Interviewer: What is the target?

Designer: A spore germination protein of the B3/GerAC-like family from Bacillales, possibly just one domain of it. The binder is a nanobody.

Interviewer: Here is the target sequence: MIGTLTGEETRLTILLNETLKMGEIYTTYSDPFFPQYRISVRLMKREKNDVKIDLTGYTPTIDVTVPLYLDILSIHSMETFNNGKIEQLKIHIEEELQKKMSKLIKRTQEEFKGEAFGWSLIARKKFLSRPDYEKFDWMKSYPDMKVNVKVNVFIGTFGEQSKLPDLNEVRD

And the starting nanobody: EVQLVESGGGLVQAGESLRLSCAASGSTSDIFRTGWYRQPPGKQREGVAAIYDSDLKGYAESVKGRFAISKANAKNTVYLQMNSLRPEDTAVYYCKVQKDSSYYWGQGTQVTVSS

Predicted starting complex, target first:
Amino acid sequence: MIGTLTGEETRLTILLNETLKMGEIYTTYSDPFFPQYRISVRLMKREKNDVKIDLTGYTPTIDVTVPLYLDILSIHSMETFNNGKIEQLKIHIEEELQKKMSKLIKRTQEEFKGEAFGWSLIARKKFLSRPDYEKFDWMKSYPDMKVNVKVNVFIGTFGEQSKLPDLNEVRD
Amino acid sequence: EVQLVESGGGLVQAGESLRLSCAASGSTSDIFRTGWYRQPPGKQREGVAAIYDSDLKGYAESVKGRFAISKANAKNTVYLQMNSLRPEDTAVYYCKVQKDSSYYWGQGTQVTVSS
């Protein structure tokens, strides 16, 4: 064990994980047009992330694109949804998630000094032999890598939210 | 605990080549990564090239195809071959060694490229 994650950090780890294709998280966001209210959502991971590792630069880089599907479960006013403002909500959620994921990644680099998302599986493919990969020492190299995260959110229609969800949910 | 001495800098004309050397002494076992940085006049240090114990090599975009990093493990020396030099390559070049969690720096060697 290289450290302890919060409940939120554990959920973000699920979203960043290379080996998981599925998962869902229930959460809330501030309404960008009615900031005193929260929008309740279900974030769903329906496909694996796009993880590109470039070891050819002076500073090795990891570029992670996280596609997420989002259902709105409750919203104060349909004005945020109906008046073409959905793009602003999408961008807000993407920016908030990217910020939180980047903070977690920095914490894993600076405090834990260990990669926890399964990205080593992609890195291994860059080496012709296991001994060469081991001499690279992924875990010692990871803290100094540049990690960029992009979140792409795809918002579903409001009608898909008429179903009562099964409440076997991941919690903090 | 690790001492680094850079050499091979000098004054050259644009288009010419230089080879820098970084000789390590002291507790040199388990050196994980050796790299070259440069500091152009009036600017911040920037990474140039690095080589790992695995022989993996990395380069800044501005030097790819012109510079080549290599090592001679028997001599504890890392080389930077700099070809097709340009005036913008003018800088003090520094060697940096990573051993475990520690970093060690050399004193630097001046490279000046005249047009």

Where is the site?

Designer: It spans the target's helical residues Lys135, Phe136, Lys140, Ser141, Pro143 and Asp144, and loop residues including Leu55 to Tyr58, Lys113 and Asp137. Numbering is sequential along each chain, with no antibody scheme. Nothing here is measured; every structure and effect on binding is a model's prediction.

Interviewer: The first trial combines S54D, Y59F and Y103I. Does it hold the target as well as the start?

Designer: No, it is predicted to hold far less well, with no reliable placement. Originally, the binder's CDR2 Ser54 lies against target Asp132, Lys135 and Phe136, and its Tyr59 makes backbone hydrogen bonds to target Thr56 and Tyr58. Its CDR3 Tyr103 hydrogen-bonds to target Asp144. Isoleucine cannot make that bond, and a new aspartate might repel Asp132, but neither effect is isolated.

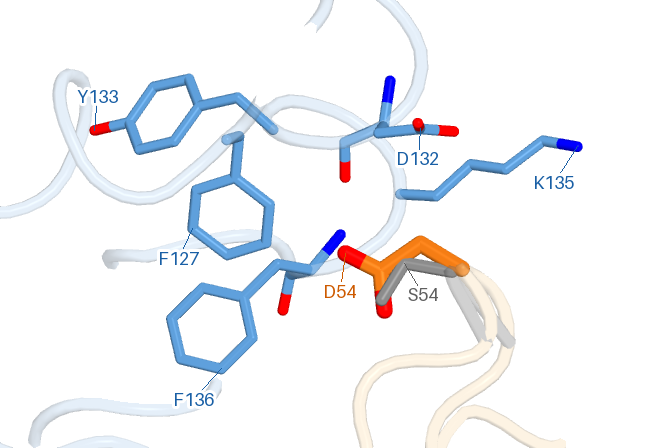
S54D on the earlier design's pose near target Asp132, Lys135 and Phe136, with the old side chain gray, the new one orange and target residues blue. These views use one predicted model apiece and draw its polar contacts as dashes; the text counts only contacts that most of the models share.

Interviewer: Would A50S with Y59N hurt the grip?

Designer: Yes, the model expects weaker binding and finds no clear pose. The binder's CDR2 Ala50 rests against the ring of target Tyr58, which may suit a methyl better than a hydroxyl. Asparagine at 59 could still make backbone bonds, so the cause is uncertain.

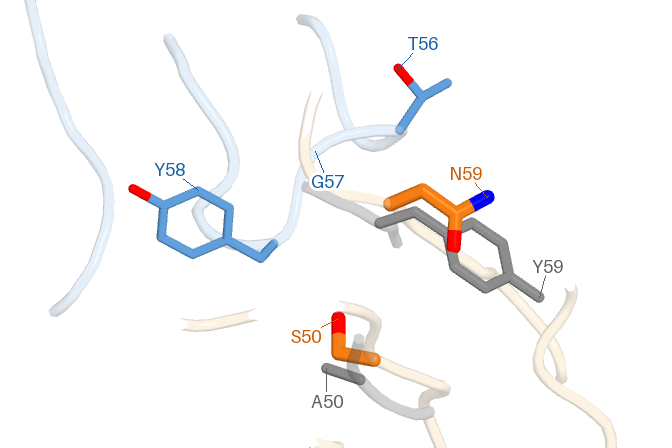
Y59N and A50S near target Thr56, Gly57 and Tyr58.

Interviewer: Does G35A enhance affinity over the starting design?

Designer: No, predicted affinity is diminished, and the pose becomes uncertain. The binder's Gly35 in CDR1 only grazes target Tyr58. Since just a methyl is added, I infer that there is little room, or that the nanobody needs glycine's flexibility there.

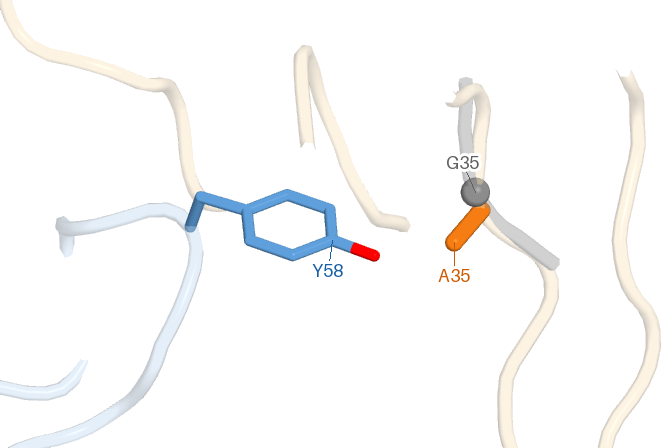
G35A beside target Tyr58.

Interviewer: Claim: A50P with Y59H binds about as well as the start. True or false?

Designer: False; it is predicted to bind far worse, without a dependable pose. Proline could distort the binder strand that meets target Thr56 and Tyr58, though the histidine may also contribute.

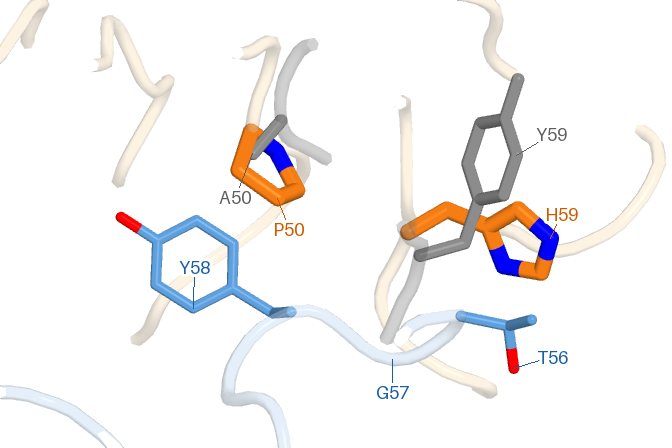
Y59H and A50P near target Thr56, Gly57 and Tyr58.

Interviewer: Is R33E with Y59T worth synthesizing for tighter binding?

Designer: No, it is expected to bind far worse, and cannot be placed reliably. The binder's CDR1 Arg33 donates a hydrogen bond to the backbone of target Tyr58. Glutamate cannot replace that donor, a plausible cost, although position 59 changes too.

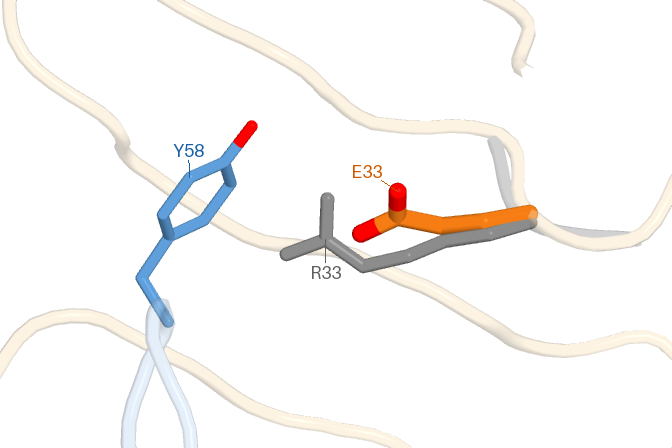
R33E on the earlier design's pose, beside target Tyr58.

Interviewer: Suppose someone swaps in L56I. An upgrade?

Designer: No, more of a wash in the predictions, so leucine stays. At this CDR2 position, both side chains nestle against target Leu55, Phe127 and Phe136. That greasy patch seems to accept either shape.

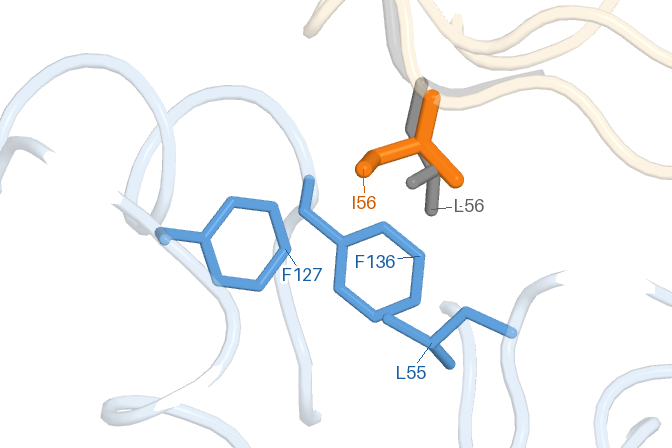
L56I among target Leu55, Phe127 and Phe136.

Interviewer: With F32I, S54I and G58Y, does the nanobody hold on as well?

Designer: No, its modelled hold is far weaker, with no settled pose. The binder's CDR1 Phe32 lies against target Lys140 and Ser141, and its CDR2 Gly58 skims target Leu55 to Tyr58. Losing a flat ring at 32 or adding bulk at 54 or 58 could each spoil the fit.

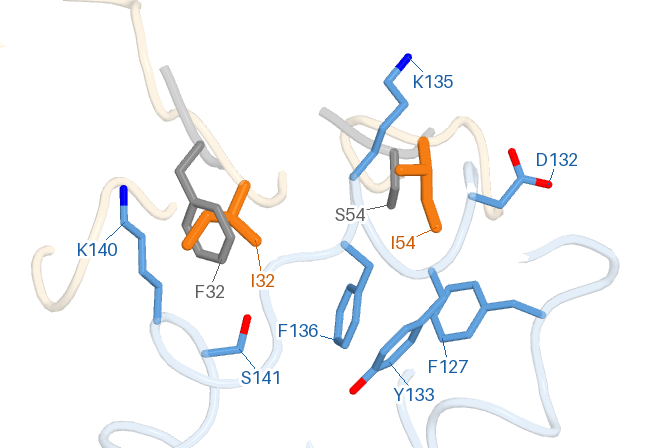
S54I and F32I near target Asp132, Lys135, Phe136, Lys140 and Ser141.

Interviewer: Would Q98R hurt the grip?

Designer: No, it is predicted to improve it, and this becomes the best design so far. The binder's Gln98 in CDR3 hydrogen-bonds to target Asp144. Arginine lies against that aspartate, forms a salt bridge with it, and hydrogen-bonds to the backbone of target Lys140. This is the only substitution, so the gain is its own, probably through reach and positive charge.

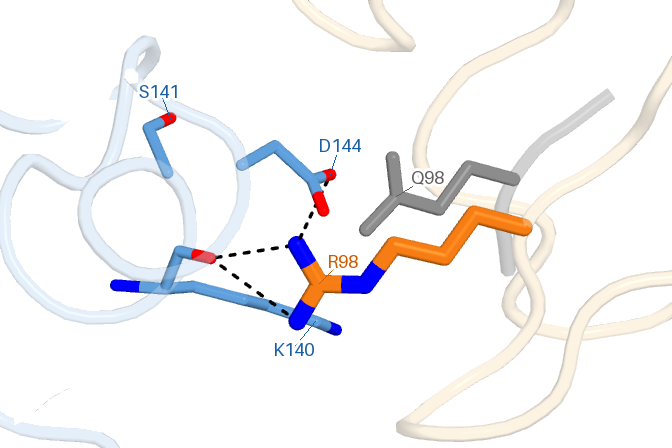
Q98R near target Lys140, Ser141 and Asp144.

Interviewer: Does adding L56W and R98M enhance affinity over that design?

Designer: No, computed affinity falls sharply, and no convincing pose remains. Methionine cannot make the arginine's salt bridge or hydrogen bond. Tryptophan may also be too large where the binder's Leu56 meets target Leu55 and Phe136.

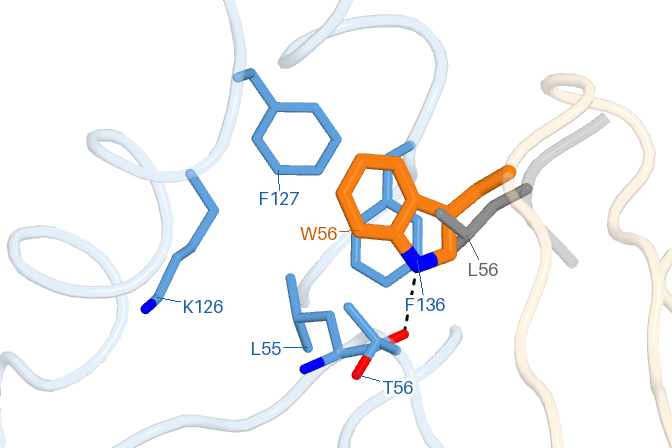
L56W near target Leu55, Phe127 and Phe136.

Interviewer: Claim: L56F with Y59S binds about as well as the best design so far. True or false?

Designer: False; it is predicted to bind better, and both substitutions carry forward. The binder's Phe56 touches target Leu55 and Phe136 and reaches Phe127, which leucine no longer does in the Q98R design. Its Ser59 keeps the backbone bonds to target Thr56 and Tyr58, so those do not need tyrosine. Binder Arg33 also settles against target Tyr58, and binder Ser54 gains a hydrogen bond to the backbone of target Lys135. Aromatic contact may help, but the credit belongs to the pair.

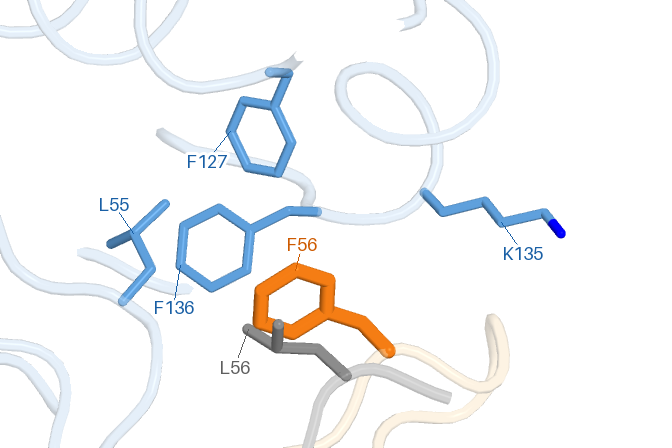
L56F among target Leu55, Phe127, Lys135 and Phe136.

Interviewer: Is a variant with F56V, R98E and S101A worth making?

Designer: No, it is expected to bind worse. The binder's Val56 keeps the same hydrophobic partners, and its CDR3 Ala101 gives up only a glancing contact with target Lys113. Its Glu98, however, puts negative charge beside target Asp144, and binder Tyr103 loses its hydrogen bond there. The recent gains at binder Arg33 and Ser54 disappear too. Repulsion is my likeliest explanation.

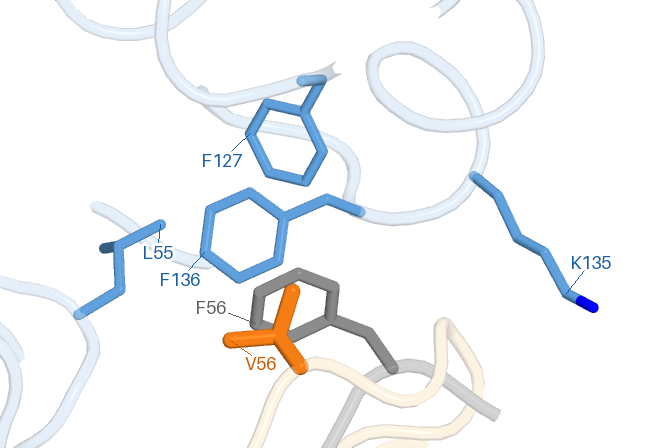
F56V among target Leu55, Phe127, Lys135 and Phe136.

Interviewer: Would swapping in A50E, R98G and S101A be an upgrade?

Designer: No, a large predicted downgrade, with no trustworthy pose. Glycine removes the side chain that pairs with target Asp144, while glutamate brings bulk and charge against target Tyr58. Either could be costly.

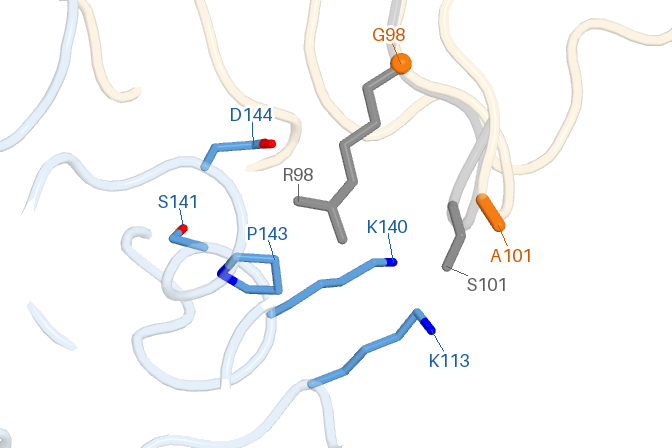
R98G and S101A on the earlier design's pose, near target Lys113, Lys140 and Asp144.

Interviewer: With D55G, F56L and G58V, does it still hold on as well?

Designer: Yes, even better by prediction, making this the best design so far. The binder's Val58 rests against target Thr56, which glycine only brushed. Its restored Leu56 meets target Lys135 and Phe136 rather than Leu55 and Phe127, and its CDR2 position 55 has no steady contact before or after. Meanwhile, binder Ser59 and framework Lys64 lose their hydrogen bonds to target Thr56, and binder Arg33 no longer leans on target Tyr58. Valine's contact or a more flexible loop may compensate, but the contacts do not fully explain the gain.

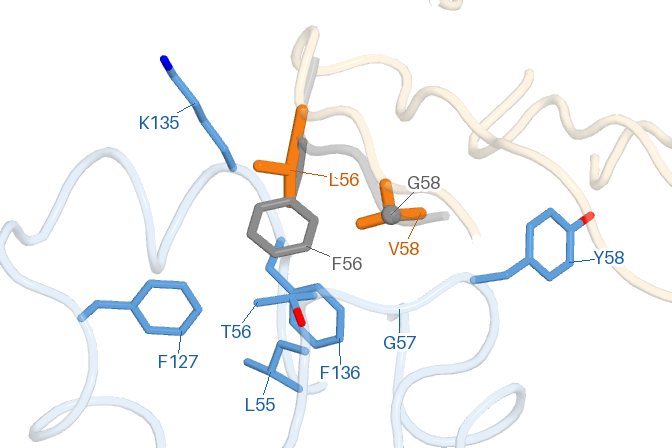
F56L and G58V near target Leu55, Thr56, Tyr58, Lys135 and Phe136.

Interviewer: Would A50W, V58R and R98E hurt the grip?

Designer: Yes, the modelled grip weakens greatly, and the placement is unresolved. Large side chains replace small ones facing target Tyr58 and Thr56, and an acid replaces the partner of target Asp144. Crowding and repulsion are both plausible.

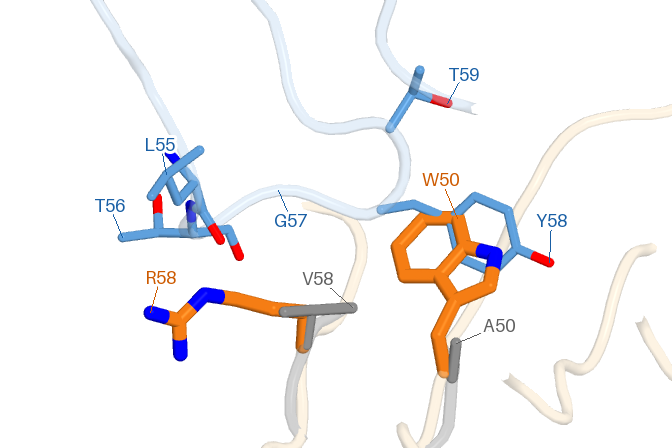
V58R and A50W on the earlier design's pose, beside target Leu55 to Thr59.

Interviewer: Does combining A50S, R98T and Y103F enhance affinity?

Designer: No, predicted affinity is greatly diminished. The binder's Ser50 still touches target Tyr58, but its Thr98 has no lasting contact, and its Phe103 meets target Asp144 without a hydroxyl to bond with. Binder Ser54 also loses its backbone partner, target Lys135. I suspect that stripping the polar partners from Asp144 matters most.

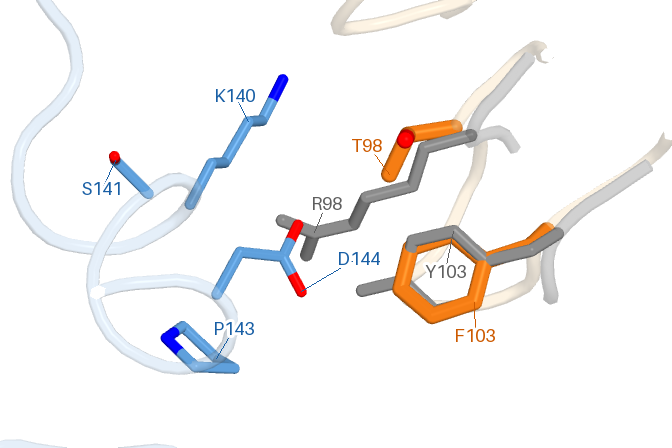
R98T and Y103F near target Lys140, Pro143 and Asp144.

Interviewer: Claim: S54L and the best design so far bind about equally. True or false?

Designer: True, about equally in the model, so serine stays. Leucine gives up the hydrogen bond to the backbone of target Lys135 but still lies against that residue. Either the bond contributes little or the larger nonpolar surface makes up for it.

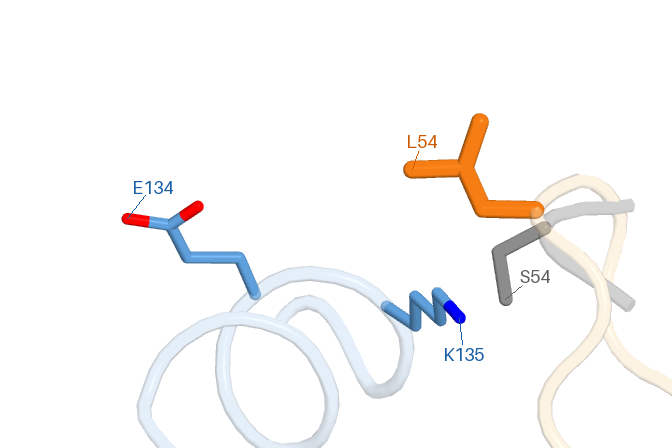
S54L beside target Glu134 and Lys135.

Interviewer: Is F32Y with Y103I worth synthesizing?

Designer: No, it is predicted to bind far worse. The binder's Tyr32 keeps the ring's contacts and adds hydrogen bonds to target Ser141 and the backbone of target Asp137, while binder Asp53 gains a salt bridge to target Lys140. But binder Ile103 loses touch with target Asp144, and binder Arg98 loses its bond to the Lys140 backbone. Those losses seem to outweigh the gains, though F32Y is never tried alone.

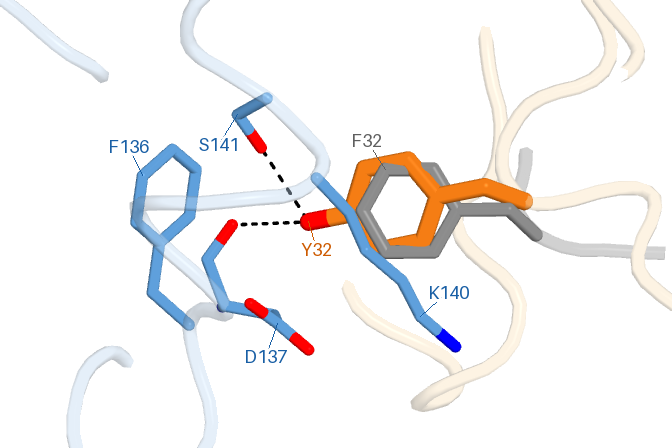
F32Y near target Phe136, Asp137, Lys140 and Ser141.

Interviewer: Which design is best overall?

Designer: The one carrying D55G, G58V, Y59S and Q98R, with leucine back at 56. It is predicted to bind far better than the start, and its modelled interface is moderately confident.

Its sequence is: EVQLVESGGGLVQAGESLRLSCAASGSTSDIFRTGWYRQPPGKQREGVAAIYDSGLKVSAESVKGRFAISKANAKNTVYLQMNSLRPEDTAVYYCKVRKDSSYYWGQGTQVTVSS

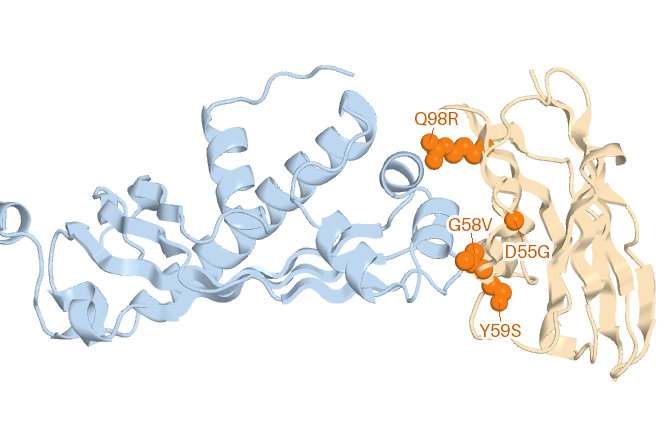
The final complex, with the target pale blue, the binder pale orange and side chains that differ from the start as orange spheres.

Interviewer: So what does this target want from a binder?

Designer: The predictions most clearly favor arginine at binder position 98, pairing with target Asp144 and reaching the backbone of target Lys140. They also favor keeping binder Tyr103 as a hydrogen-bond donor to that aspartate, although it is only ever changed in combination.

Around target Tyr58, they favor the binder's small Gly35 and Ala50, with its Arg33 bonding to the backbone and its framework Tyr37 alongside. Binder Val58 against target Thr56, like Gly55 and Ser59, is supported only as part of a combination.

Target Phe136 is covered by binder Tyr52 and a hydrophobic residue at 56, where leucine, isoleucine and phenylalanine all appear workable. Binder position 54 accepts serine or leucine, and the ring of binder Phe32 lies across target Asp137, Lys140 and Ser141.

The predictions argue against negative charge or lost hydrogen-bond donors near target Asp144, and against added bulk around target Tyr58. New hydrogen bonds elsewhere are no guarantee of making up for those losses.